A nanobody against 4a-hydroxytetrahydrobiopterin dehydratase

Target, 4a-hydroxytetrahydrobiopterin dehydratase: MPFTQEEIEAHLEKLEGWELEEGRWIVRKYNFSSFMKGIAFVDEVAAISEAFNHHPFITIDYKTVTLRLTSWDDGGIMAVDIKEAQQYNEAFEKMRSSH

Starting nanobody (VHH): QVQLQESGGGLVQPGGSLRLSCAASGSTFSRYFMGWYRQPPGKQREWVATIQTGGTTSYADSVKGRFAISRDNAKNTVYLQMNDLKPEDTAVYYCNAENKDIDSWGQGTQVTVSS

The site on the target takes in P2 to Q5, I8, L20, E22 to W25, F57, T70 and the loop from W72 to I77. Numbering runs sequentially along each chain rather than by an antibody scheme, and residues below belong to the binder unless marked as the target's. All structures and binding effects here are computed, not measured. Each step makes one change to the baseline, the best design so far.

Q: F33 in CDR1 rests against target R24, T70, W72 and G76. Were the binder to carry F33L, how would it fare against the baseline?

A: Likely worse, so F33 stays. Leucine still touches target R24 and W72 but no longer reaches T70 or G76, and K100 loses its salt bridge to target D73. The flat ring probably covers this surface better than a smaller, branched side chain.

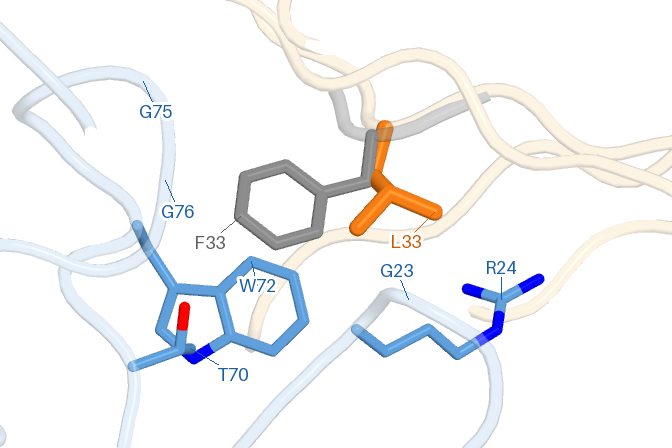
F33L is shown near target R24, T70 and W72, with the old side chain gray, the new one orange and target residues blue. The close-ups each come from a single predicted structure, whose polar contacts are dashed; only those that persist from model to model count as bonds in the text.

Q: F33W puts a larger ring against the same target residues. Should I worry about binding, or not?

A: Yes, binding is predicted to worsen greatly, and F33 stays. Tryptophan keeps the old contacts and adds target G75, but Q52 and T53 lose hydrogen bonds to the target backbone at I77 and G75. The extra bulk may displace CDR2.

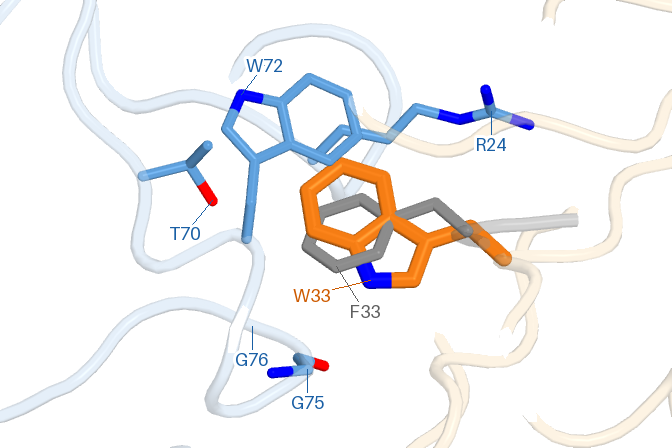
F33W is shown with target R24, T70, W72, G75 and G76.

Q: Y59 in CDR2 only grazes target Q5. How does Y59H alter the interaction?

A: The predicted interaction is essentially unaltered, and Y59 stays. H59 makes a backbone hydrogen bond to target Q5. Such a bond needs no particular side chain, which may be why the swap matters little.

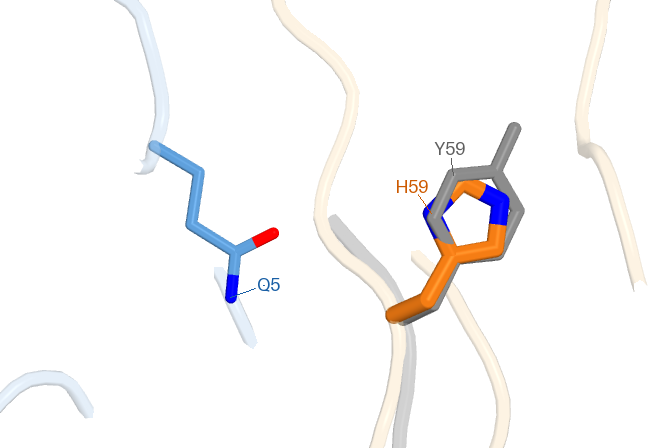
Y59H is shown beside target Q5.

Q: G35 in CDR1 lies just within reach of target R24. Is the G35N variant a stronger or weaker binder than the baseline?

A: Weaker, by prediction, so G35 stays. Asparagine packs against target R24 and hydrogen-bonds to it, but T50, T53 and T56 lose contacts with target G23, G75 and F3, respectively. Making room for a side chain here seems to cost more than the new bonds repay.

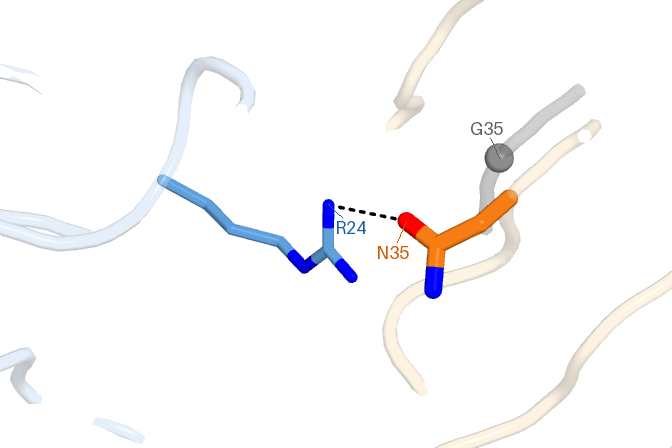
G35N is shown beside target R24.

Q: G54 in CDR2 shares a backbone-to-backbone hydrogen bond with target G75. How would a binder carrying G54F fare?

A: Likely worse than the baseline, which keeps G54. The ring lies against target D74 and G75, but the backbone bond disappears, as do the bonds from Q52 to target I77 and from T53 to target G75. Glycine probably lets the two backbones approach closely.

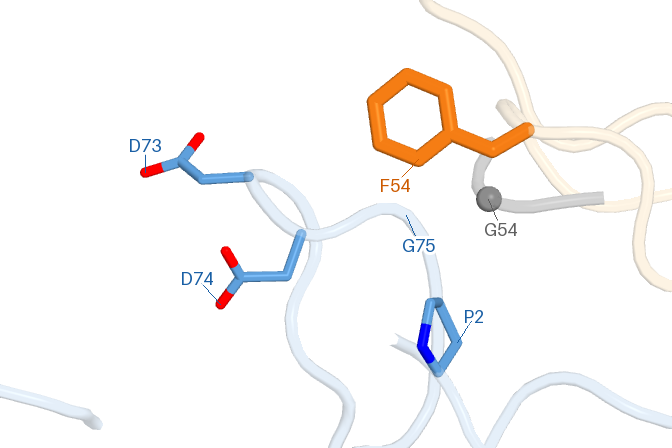
G54F is shown with target P2, D73, D74 and G75.

Q: N99 in CDR3 merely brushes target W72. Is N99E any cause for concern?

A: Yes, predicted binding is far worse, and N99 stays. The variant has no reliable modelled placement on the target, so its contacts cannot explain the result. A negative charge near the loop bearing target D73 could be unfavorable, but that is conjecture.

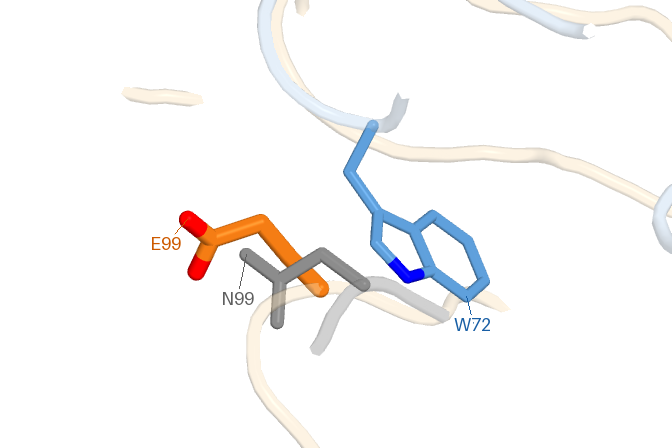
N99E is laid onto the baseline pose beside target W72.

Q: T50 in CDR2 hydrogen-bonds to target R24 and the backbone of target E22, and packs against target G23 and R24. What does T50L do to the interaction?

A: The predicted interaction is greatly diminished, and T50 stays. No dependable bound structure emerges. Leucine is larger and lacks threonine's hydroxyl, so it may be a poor match for a tight, polar spot.

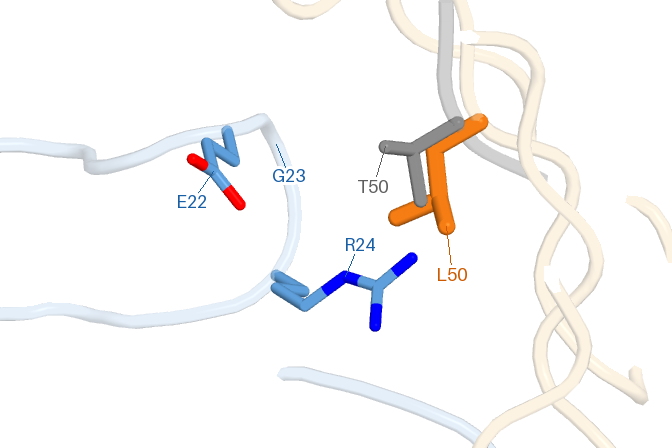
T50L is shown with target E22, G23 and R24.

Q: N96 in CDR3 hydrogen-bonds to target R24. Does N96G make a stronger or weaker binder?

A: A weaker one is predicted, so N96 stays. Glycine makes no lasting target contact, and T50 also loses its bond to target R24, although Y37 gains one. The asparagine probably helps hold that arginine in place.

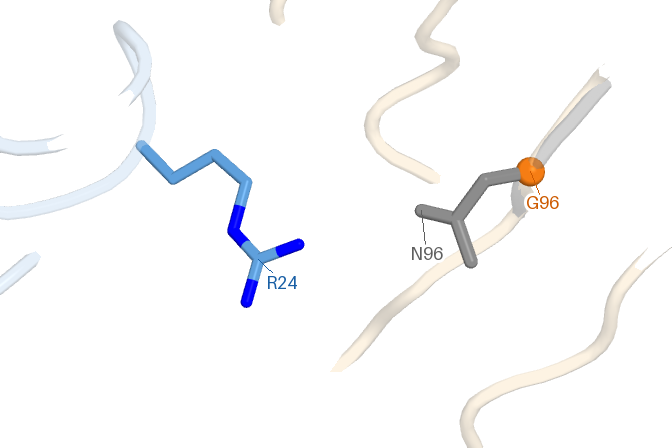
N96G is shown beside target R24.

Q: Q52 in CDR2 hydrogen-bonds to the target backbone at G23 and I77 and touches target G76. With Q52L, how would the binder compare with the baseline?

A: Likely on par, and Q52 stays. Leucine gives up those contacts and leans on target R24, while F33 replaces T53 in touching target G75. New packing may roughly offset the lost hydrogen bonds.

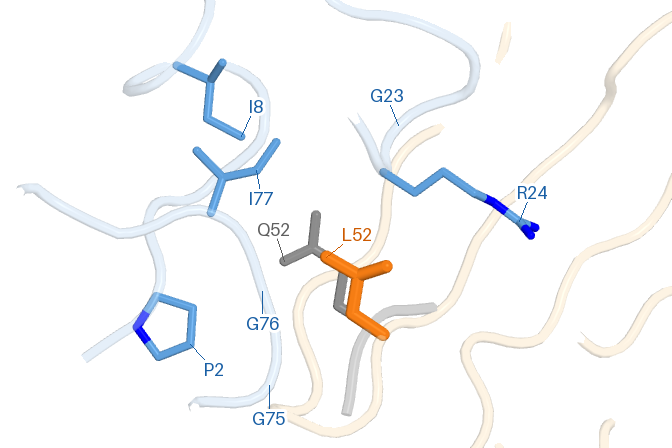
Q52L is shown with target G23, R24, G75, G76 and I77.

Q: E98 in CDR3 forms a salt bridge with target R24 and lies against target W72. Should I worry about what E98L does to binding?

A: No, binding is predicted to improve, and E98L joins the baseline. Leucine packs against target R24, W25 and W72, while Y37 takes over from T50 in hydrogen-bonding to that arginine. Tryptophan rings and the arginine's hydrocarbon stem offer a nonpolar surface, and covering it is probably worth more than the salt bridge.

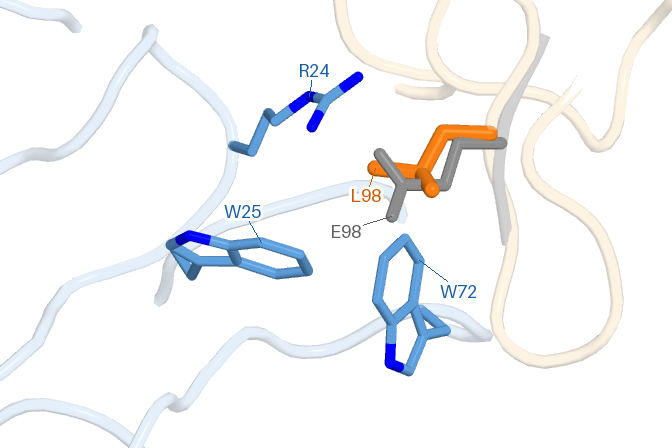
E98L is shown with target R24, W25 and W72.

Q: S58 in CDR2 touches only target Q5. How does S58F alter the interaction?

A: The predicted interaction is greatly enhanced, and the baseline becomes S58F/E98L. The ring reaches target Q5, I8, L20 and G23. Q52 loses its contacts with target G76 and I77, and T56 its bond to target F3. Burying the hydrophobic target I8 and L20 seems to outweigh those losses.

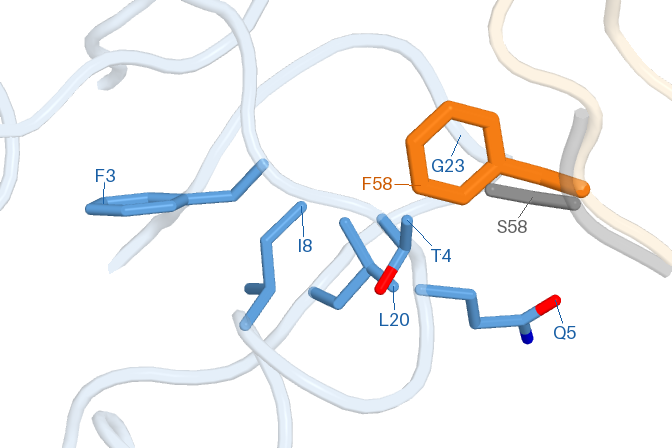
S58F is shown with target Q5, I8, L20 and G23.

Q: K100 in CDR3 lies against target W72 and forms a salt bridge with target D73. Is K100R stronger or weaker than the baseline?

A: Neither, as predicted binding is about on par, and K100 stays. Arginine makes the same contacts, which suggests that either long, positive side chain can serve.

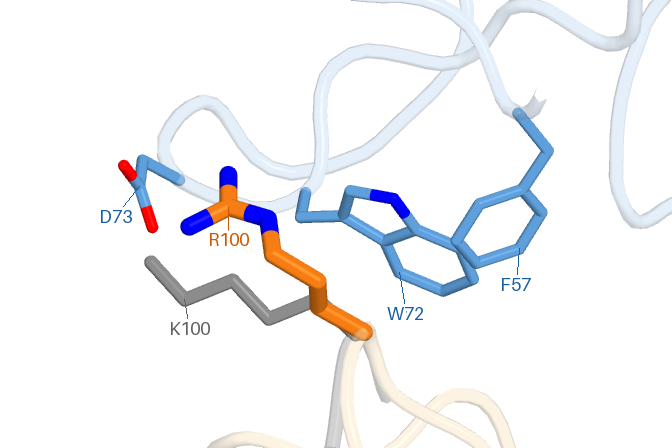
K100R is shown with target F57, W72 and D73.

Q: T50 now hydrogen-bonds to the backbone of target E22 and touches target G23. Were the binder to carry T50S, how would it fare?

A: Likely worse, so T50 stays. Serine preserves those contacts, so they do not explain the drop. Elsewhere, D103 in CDR3 loses a salt bridge to target R24, while F33 and N96 gain backbone bonds to it. Threonine's methyl group may help maintain the local fit.

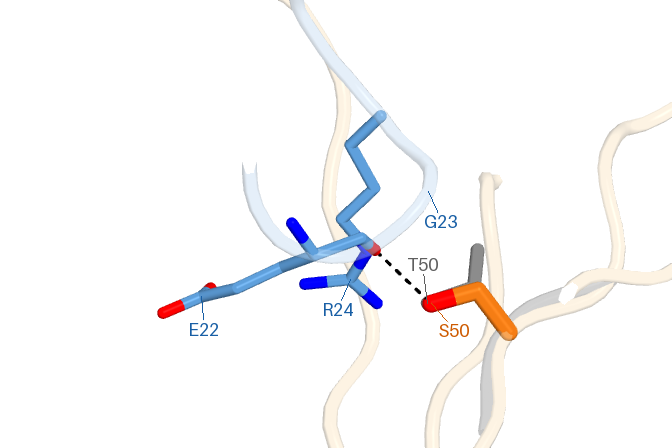
T50S is shown with target E22, G23 and R24.

Q: F58 covers target Q5, I8, L20 and G23. Need I be concerned about F58T?

A: Yes, binding is predicted to fall sharply, and F58 stays. Threonine touches target Q5 and G23 but misses I8 and L20, and D103 loses its salt bridge to target R24. Q52 regains target G76 and I77 without rescuing the design, which again points to the value of the hydrophobic patch.

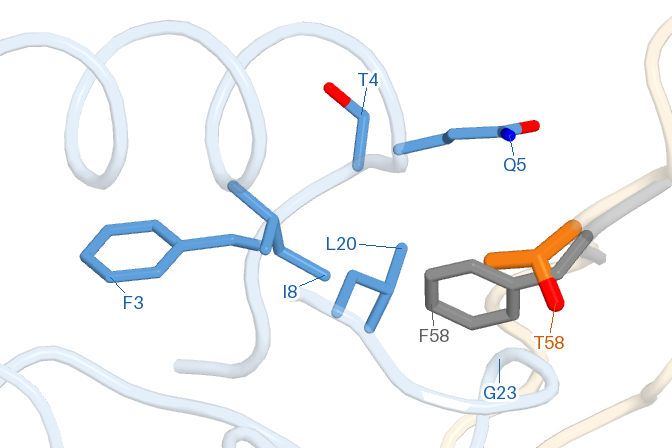
F58T is shown with target Q5, I8, L20 and G23.

Q: T50 still sits against target G23, bonded to the backbone of target E22. What effect does T50H have on the interaction?

A: The predicted interaction is greatly diminished, and T50 stays. Histidine keeps these contacts and adds packing on target R24, while Q52 regains target G76 and I77, so the contacts do not account for the loss. With leucine and serine also faring worse, the position seems to suit threonine's particular size and shape.

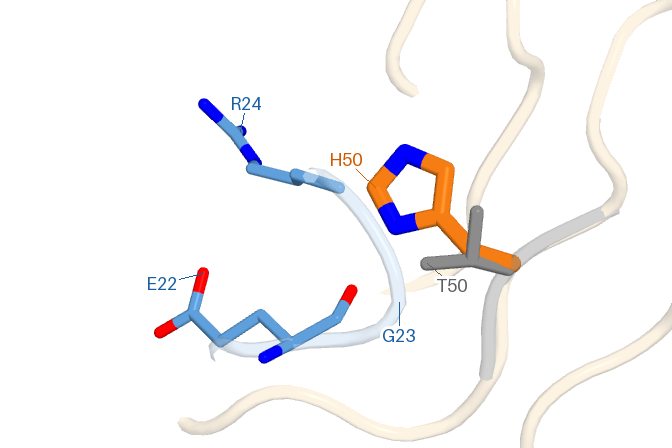
T50H is shown with target E22, G23 and R24.

Q: F33 now rests on target R24, T70 and W72. Is the F33A variant a stronger or weaker binder?

A: Weaker, as modelled, so F33 stays. Alanine loses the packing and makes only a backbone hydrogen bond to target R24, whose salt bridge with D103 also disappears. Taken with leucine and tryptophan, this suggests that phenylalanine fills the space without crowding it.

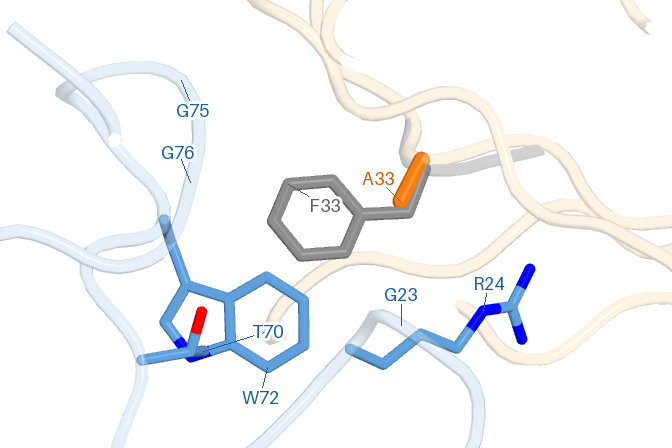
F33A is shown with target R24, T70 and W72.

The best design overall is S58F/E98L, which is predicted to bind far better than the starting nanobody and has a confidently modelled interface.

Final sequence: QVQLQESGGGLVQPGGSLRLSCAASGSTFSRYFMGWYRQPPGKQREWVATIQTGGTTFYADSVKGRFAISRDNAKNTVYLQMNDLKPEDTAVYYCNALNKDIDSWGQGTQVTVSS

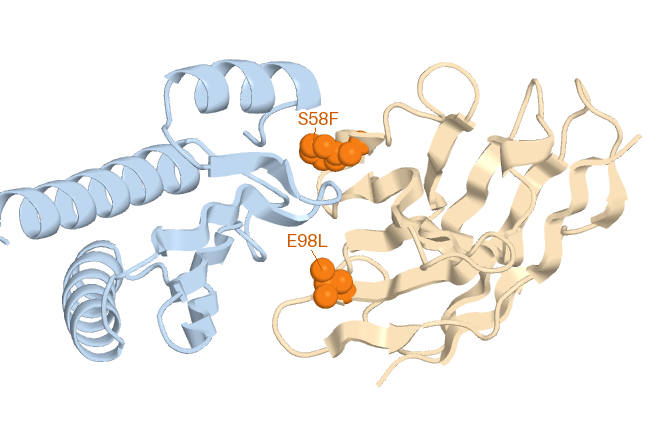
The whole final complex is shown with the target pale blue, the binder pale orange and the S58F/E98L side chains as orange spheres.

Against this target, the predictions favor nonpolar cover in three places: phenylalanine at 58 over target I8 and L20, leucine at 98 against target R24, W25 and W72, and phenylalanine at 33 across target R24, T70 and W72. Polar contacts complete the modelled interface. Y37, N96 and D103 engage target R24, framework Y37 and W47 join T50 at target E22, and either lysine or arginine at 100 pairs with target D73.

The predictions also favor keeping threonine at 50, glycine at 35 and 54, and asparagine at 96, while tolerating leucine at 52 and histidine at 59. They weigh most heavily against leucine or histidine at 50, tryptophan at 33, a small polar residue at 58 and glutamate at 99.